Editing a minibinder against a Pseudomonadota terminase

Target, a terminase from Pseudomonadota: MRTMNYADWMKEGIRRFGPDQMDWRFVCPSCGHIANLQDWKDAGASSRQAAFSCVGRYLNDPVVSKNTFKNTGGPCDYAGGGLIGLNPVEIVMEGERNTRVFEFADA

Starting binder: GRARLIRRLRRIAARVARELPADDPWDEMLFEALVVDLILNPDEEMEDLSDEEIYERFREQYERYRRRRQQ

Backbone model:
Amino acid sequence: MRTMNYADWMKEGIRRFGPDQMDWRFVCPSCGHIANLQDWKDAGASSRQAAFSCVGRYLNDPVVSKNTFKNTGGPCDYAGGGLIGLNPVEIVMEGERNTRVFEFADA
Amino acid sequence: GRARLIRRLRRIAARVARELPADDPWDEMLFEALVVDLILNPDEEMEDLSDEEIYERFREQYERYRRRRQQ
Repeated sequence: MRTMNYADWMKEGIRRFGPDQMDWRFVCPSCGHIANLQDWKDAGASSRQAAFSCVGRYLNDPVVSKNTFKNTGGPCDYAGGGLIGLNPVEIVMEGERNTRVFEFADA
Repeated sequence: GRARLIRRLRRIAARVARELPADDPWDEMLFEALVVDLILNPDEEMEDLSDEEIYERFREQYERYRRRRQQ
């Protein structure tokens, strides 16, 4: 696990993907699936779930559970708030609760 | 110099934030990333623009990104 302050995290996202955060790509730590924020929005997830739980949770496809913890390329039903917390990046925010999120994918 | 420009940009961004609808978290995430980008990568000509001119350019940029995502 690594820790980044919020400003550095935002700076890295802009550097990798540009200023449209909806293009930012993340890797699910459970299954390896790569999704951008638009994919979570399109799937009907709340914004709090983007880069926090796998997009597969929101696709209404029961097969996704077969990918969870399997590094198959997913998507899967991994939940970031569960008892098994795999999210590798902790974001430190002044005045807010820290959150743990997915790793950035390659641009 | 730069510190003064950054203070101007933060004030302008705060003005835009107060004027935006506050009911779509996805739009809020987009806006926040655009504010950070404005502060990190200001155009060199911005020191020569008025606060109102910078405000209008930034608001137009935000709306352009937002419309792109609604289709």

All structures here are computer models, and every effect on binding is predicted from them rather than measured.

Trial 1. The starting design, the first baseline, takes three edits: Trp26 to Gln, Leu30 to Phe and Asn41 to Phe. Trp26 lies against a broad target patch including Met22, Leu37 and Trp40, Leu30 meets target Asp20, and Asn41 grazes target Ile14. The variant ranks far lower and cannot be placed reliably on the target. Losing the large aromatic ring is a plausible cause, though no edit is isolated.

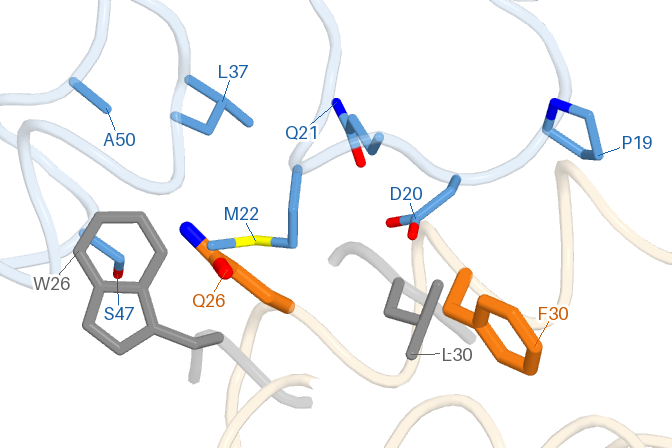
Trp26 to Gln and Leu30 to Phe, overlaid on the baseline pose, with old side chains gray, new ones orange and target residues, including Asp20, Met22 and Leu37, blue. In every panel, a dashed line is a polar contact in that particular model; a bond that most other predictions lack is treated as absent in the text.

Trial 2. The edits are Glu32 to Arg, Tyr65 to Phe and Arg69 to Glu. Glu32 hydrogen-bonds to target Tyr6, Tyr65 rests on target Asp20, and Arg69 forms salt bridges with target Asp20 and Asp23. This design underperforms badly in silico. No dependable complex emerges, and either charge reversal could be responsible, with Glu69 likely facing repulsion from the aspartates.

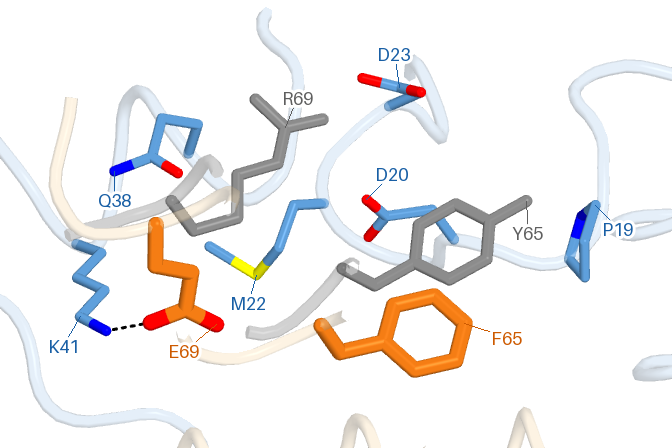
Arg69 to Glu and Tyr65 to Phe, near target Asp20, Met22 and Asp23.

Trial 3. Val36 to Asn is paired with Arg69 to Leu. Val36 touches target Met10 and Ile14, while Arg69 reaches the target's aspartates and Met22. The pair comes out far behind in the prediction, with its placement uncertain. A polar amide on a hydrophobic patch and a hydrocarbon beside acidic groups may both be mismatches.

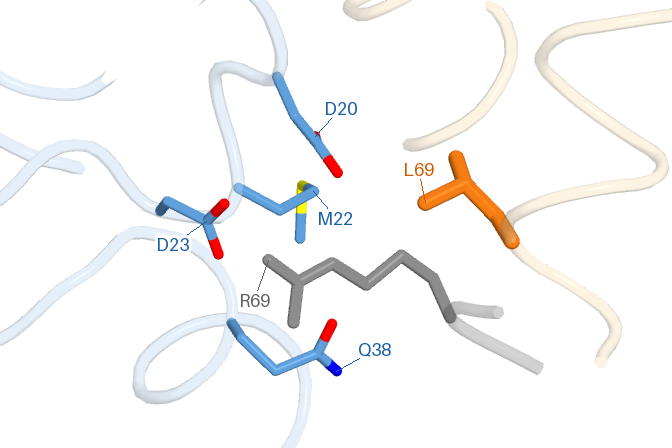
Arg69 to Leu, with target Asp20, Met22, Asp23 and Gln38.

Trial 4. Asp37 to Tyr changes a helix 2 residue lying against target Ile14 and Pro19. A much weaker binder is expected. The model offers no trustworthy contacts to inspect, but the bulky ring may fit poorly where a short side chain sat.

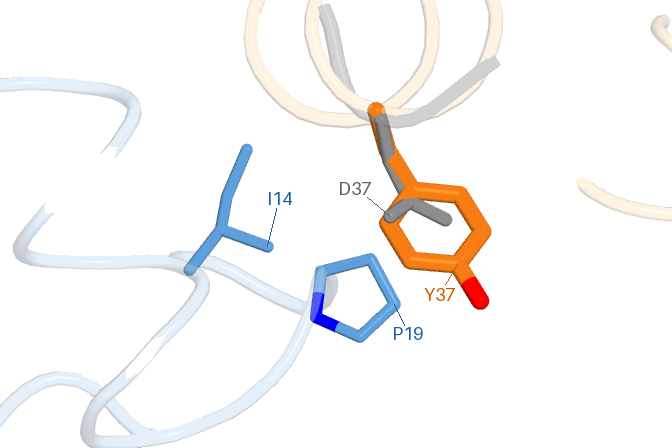
Asp37 to Tyr, beside target Ile14 and Pro19.

Trial 5. Arg69 to His replaces the helix 3 residue that pairs with target Asp20 and Asp23 and leans on Met22. The variant ranks far higher and becomes the baseline. His69 gives up the salt bridges, but hydrogen-bonds to target Asp20 and Gln38 and nestles against them and Met22. A compact polar ring seems to suit this spot better than a long, flexible cation.

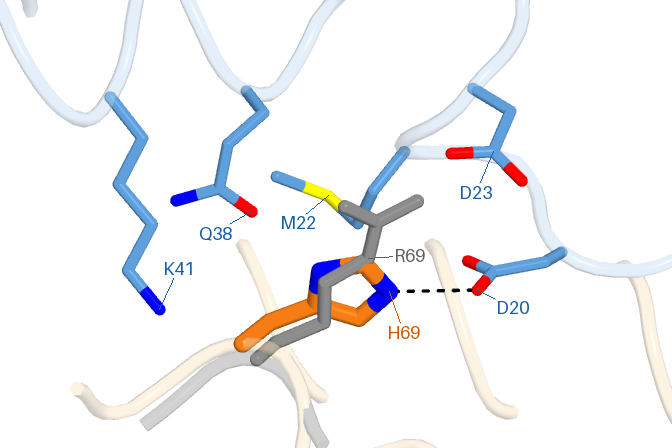
Arg69 to His, among target Asp20, Met22, Asp23 and Gln38.

Trial 6. Glu32 to Arg, now alone, replaces the helix 2 partner of target Tyr6. It falls far behind the baseline in the prediction, and no reliable binding mode is found. Glutamate can accept a hydrogen bond from the tyrosine hydroxyl, a role that the longer, positively charged arginine probably cannot fill.

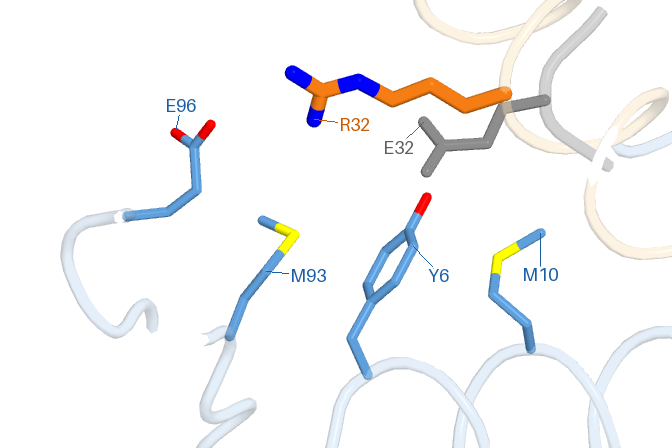
Glu32 to Arg, with target Tyr6, Met10, Met93 and Glu96.

Trial 7. This trial combines Ala22 to Asp, Leu34 to Pro and Asp37 to Phe. The binder's Ala22 sits in a loop without lasting target contact, Leu34 touches target Pro19, and Asp37 touches target Ile14 and Pro19. The combination ranks much lower. Pro34 and Phe37 keep those partners, and Asp22 finds none. Binder Leu30 shifts from target Asp20 to Met22, and binder Ala33 reaches target Trp24. These contacts do not explain the drop, though proline may strain helix 2.

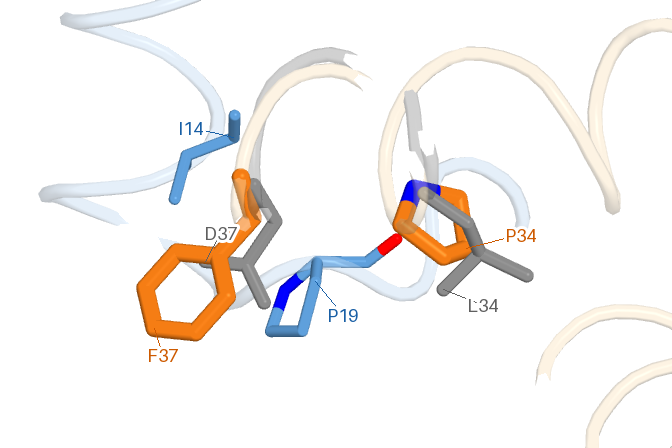
Asp37 to Phe and Leu34 to Pro, against target Ile14 and Pro19.

Trial 8. Met29 to His, Asp37 to Glu and Tyr65 to Trp come together. On the target, Met29 contacts Gln21, Asp37 contacts Ile14 and Pro19, and Tyr65 contacts Asp20. In silico, the variant underperforms by a wide margin. Its position on the target is unresolved; crowding by the larger residues at 37 and 65 is one possibility.

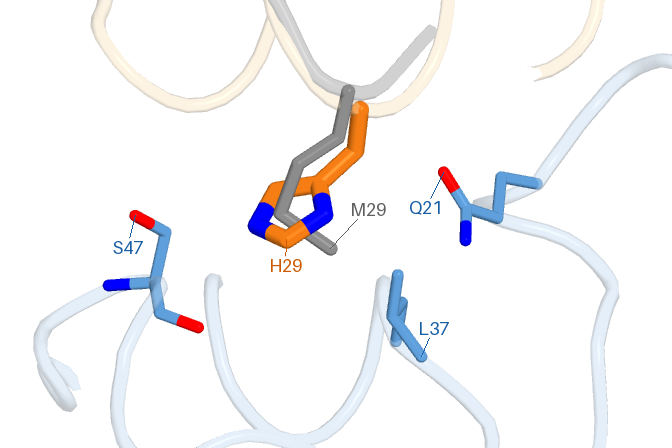
Met29 to His, near target Gln21, Leu37 and Ser47.

Trial 9. Helix 2 receives Pro25 to Ile, Leu34 to Thr and Val36 to Tyr. Pro25 brushes target Ser47, Leu34 rests on target Pro19, and Val36 covers target Met10 and Ile14. The result is expected to be a far weaker binder, and lacks a credible docked structure. Tyrosine may be too large for the valine's site, but the other edits could contribute.

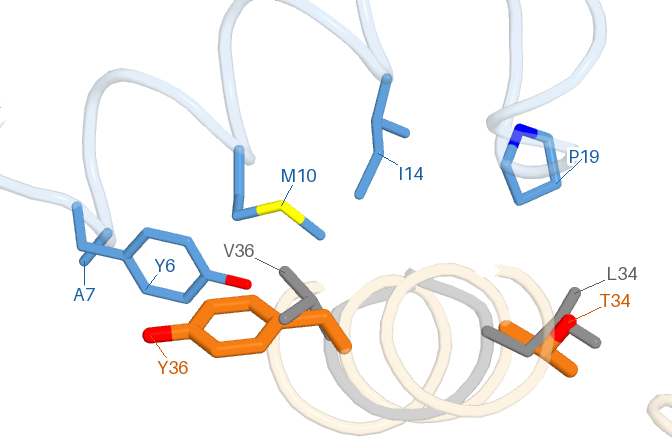
Val36 to Tyr and Leu34 to Thr, near target Met10, Ile14 and Pro19.

Trial 10. The edits are Glu32 to Leu, Leu34 to Pro and His69 to Gln. Glu32 bonds to target Tyr6, Leu34 meets target Pro19, and His69 engages target Asp20, Met22 and Gln38. The design ranks far lower, with no settled pose. Leucine's side chain cannot hydrogen-bond and proline disrupts helices, so several penalties may be adding up.

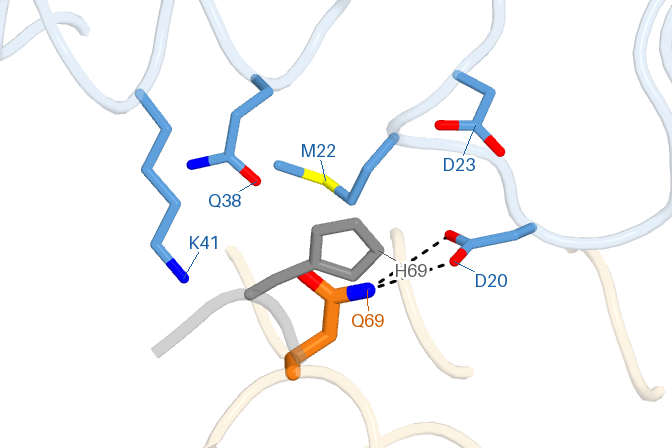
His69 to Gln, near target Asp20, Met22 and Gln38.

Trial 11. Ala33 to Phe enlarges a helix 2 residue that touches target Gln21. The prediction puts it far behind and yields no convincing complex. Position 33 probably lies so close to the target that a phenyl ring keeps the helix from seating.

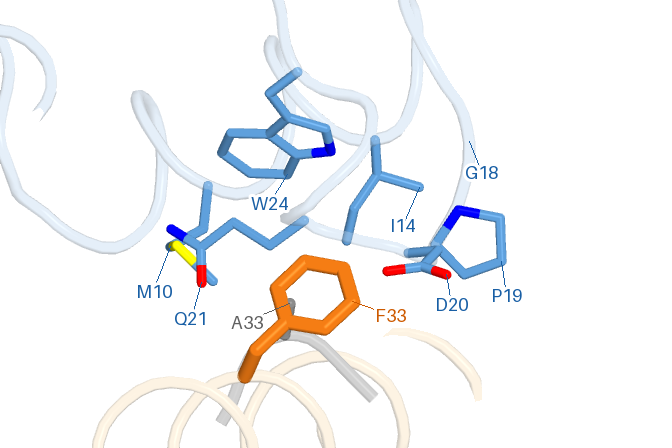
Ala33 to Phe, among target residues including Pro19, Gln21 and Trp24.

Trial 12. Glu32 to Lys and Leu34 to Gln alter the residues facing target Tyr6 and Pro19, respectively. The variant strongly underperforms in silico, and its binding geometry is uncertain. Like arginine, lysine removes a hydrogen-bond acceptor at 32, which may be enough to explain the result; the effect of Gln34 cannot be separated.

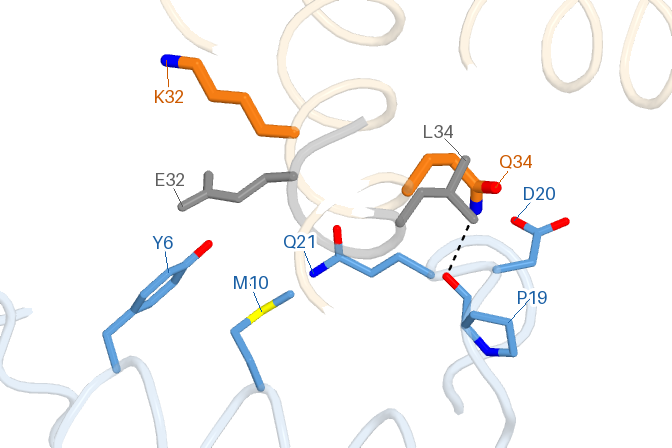
Glu32 to Lys and Leu34 to Gln, near target Tyr6, Met10 and Pro19.

Trial 13. Ala33 to Ser and Leu40 to Glu alter the residues touching target Gln21 and Lys11, respectively. The pair outperforms the baseline in silico, and both edits carry forward. Ser33 hydrogen-bonds to the target backbone at Pro19 and Gln21 and fits against Gln21 and Trp24. Glu40 adds a salt bridge to its contact with target Lys11, and binder Glu32 now touches target Met10. Either edit could help, as each gives a nearby polar group a partner.

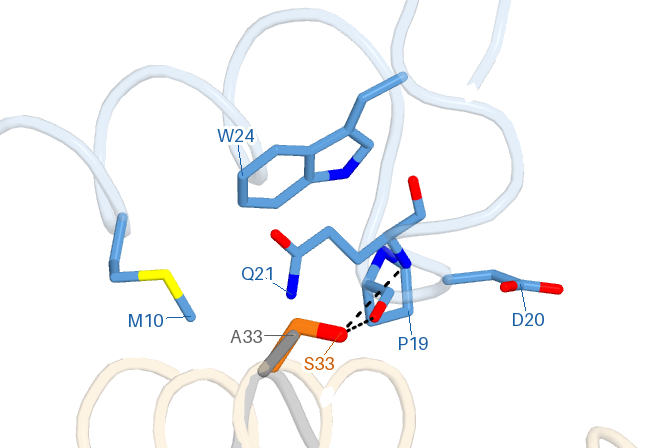
Ala33 to Ser, near target Pro19, Gln21 and Trp24.

Trial 14. This trial makes Ala13 to Val, Leu30 to Ile and Tyr65 to Ala. Ala13, in helix 1, has no persistent target contact, while Leu30 and Tyr65 both lie on target Asp20. The design ranks higher and is the new baseline. Val13 stays off the interface, Ile30 rests on target Met22, Ala65 only skims Asp20, and binder Glu32 loses its contact with target Met10. Less bulk around the aspartate and a hydrophobic partner for methionine may help, though no single edit can be credited.

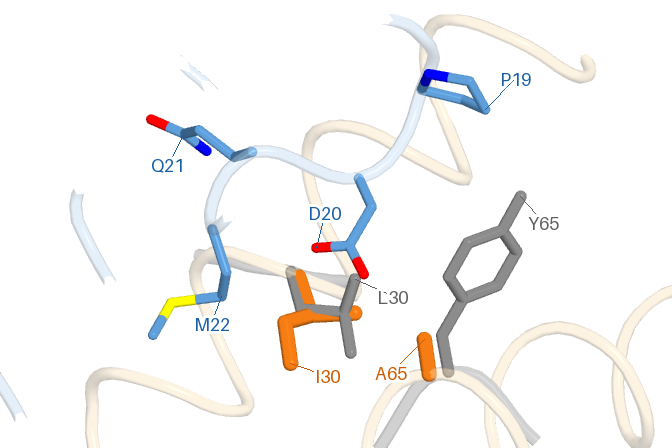
Leu30 to Ile and Tyr65 to Ala, beside target Pro19 through Met22.

Trial 15. Arg68 to His replaces a helix 3 residue that forms salt bridges with target Asp20 and Asp23. The ranking is essentially unchanged, so the baseline keeps Arg68. His68 makes no sustained target contact, suggesting that those bridges add little, perhaps because water competes for the charges.

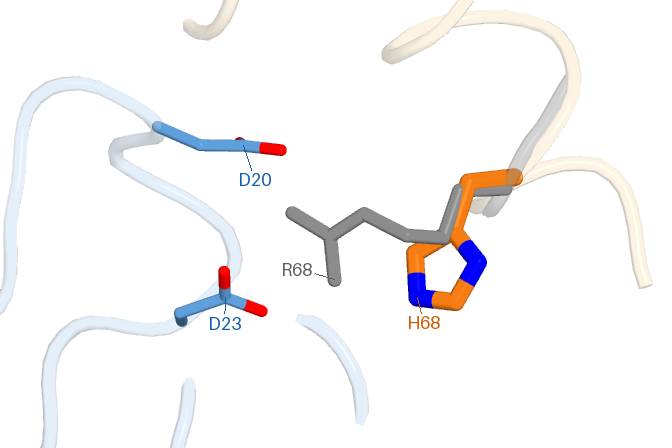
Arg68 to His, with target Asp20 and Asp23.

Trial 16. Glu40 to Leu restores the original residue where glutamate pairs with target Lys11. It comes out about level in the prediction, and Glu40 stays. Leucine still lies along the lysine without a salt bridge. The charge pair therefore looks dispensable, which points to Ser33 as the likelier source of the gain in trial 13.

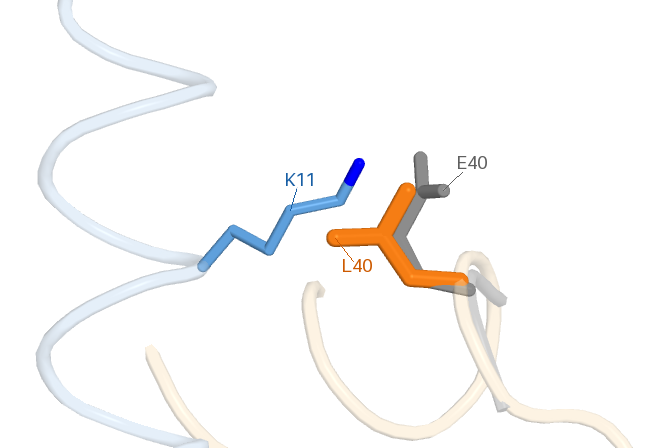
Glu40 to Leu, beside target Lys11.

Trial 17. Ser33 to Ala accompanies His69 to Gln. Ser33 bonds to the target backbone at Pro19 and Gln21; His69 bonds to target Asp20 and Gln38, with backbone hydrogen bonds to Gln38 and Lys41. The variant is expected to be a weaker binder and is not kept. Ala33 makes only glancing contacts. Gln69 retains target Met22 and the backbone bond to Gln38, and bonds to Lys41, but loses Asp20. Binder Met29 also leaves target Leu37, while Glu32 regains target Met10. Lost hydrogen bonds at either edited site may explain the decline.

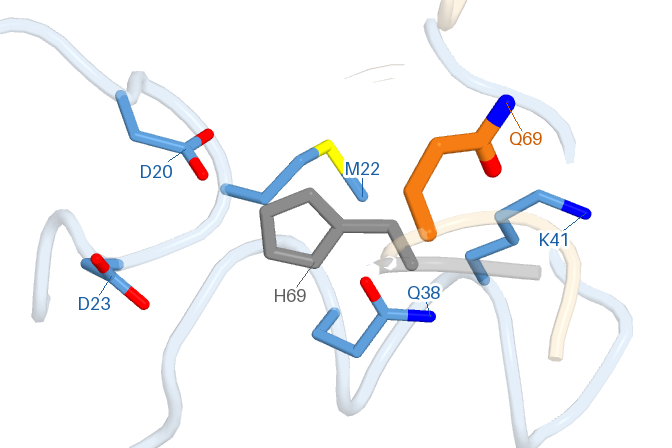
His69 to Gln, among target Asp20, Met22, Gln38 and Lys41.

Trial 18. The edits are Trp26 to Tyr, Glu40 to Leu and Arg68 to Lys. Trp26 covers target Met22, Leu37, Trp40, Lys41, Ser46, Ser47 and Ala50, Glu40 pairs with target Lys11, and Arg68 with target Asp20 and Asp23. The variant ranks about the same, and the baseline stands. Tyr26 loses Leu37 and Ala50 but hydrogen-bonds to the target backbone at Lys41, Ala45 and Ser46, which may offset its smaller ring. Leu40 still touches Lys11, and Lys68 bridges only to Asp23.

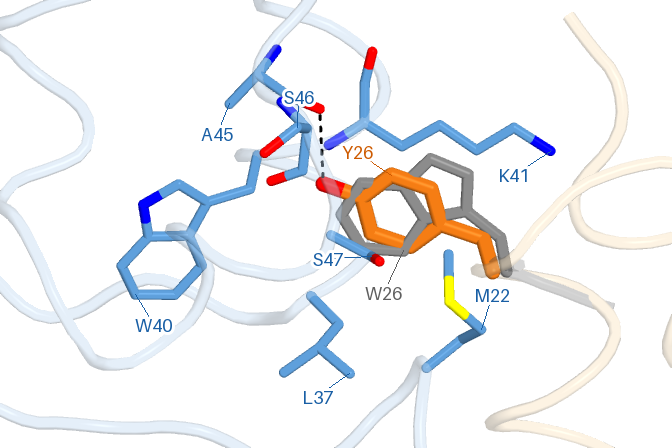
Trp26 to Tyr, near target Met22, Trp40, Lys41, Ala45 and Ser46.

The best design overall comes from trial 14. It ranks far higher than the start and has a confidently modelled interface, carrying Ala13 to Val, Leu30 to Ile, Ala33 to Ser, Leu40 to Glu, Tyr65 to Ala and Arg69 to His.

Final binder: GRARLIRRLRRIVARVARELPADDPWDEMIFESLVVDLIENPDEEMEDLSDEEIYERFREQYERARRRHQQ

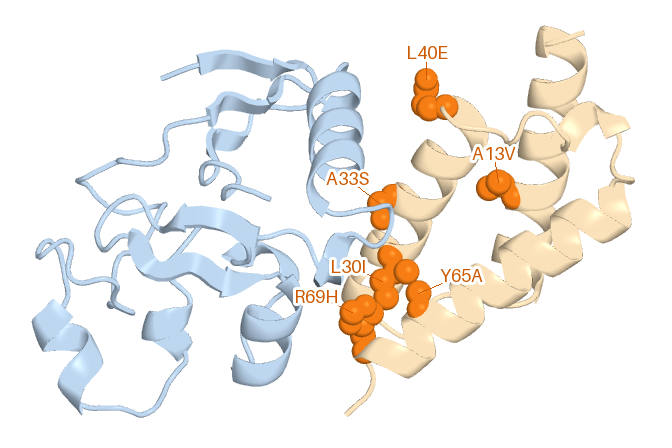
The final complex, with the target pale blue, the binder pale orange and side chains that differ from the start as orange spheres.

The predictions favor an interface carried by binder helix 2 and the end of helix 3. The clearest preference is for histidine at binder position 69, fitting against target Asp20, Met22 and Gln38. Along helix 2, they favor a small hydroxyl side chain at 33 for the target backbone, glutamate at 32 for target Tyr6, and the short aspartate at 37 beside target Ile14 and Pro19. With less certainty, since these edits came in groups, they favor an aromatic ring at 26, compact hydrophobic residues at 30 and 36, and retaining Met29 and Leu34. Position 65 can be small, and the salt bridges from 40 and 68 appear optional.

The predictions disfavor arginine at 32, phenylalanine at 33 and tyrosine at 37, each costly alone, and probably proline at 34 as well. Overall, they reward close-fitting side chains and well-placed hydrogen bonds more than added bulk or extra charge pairs.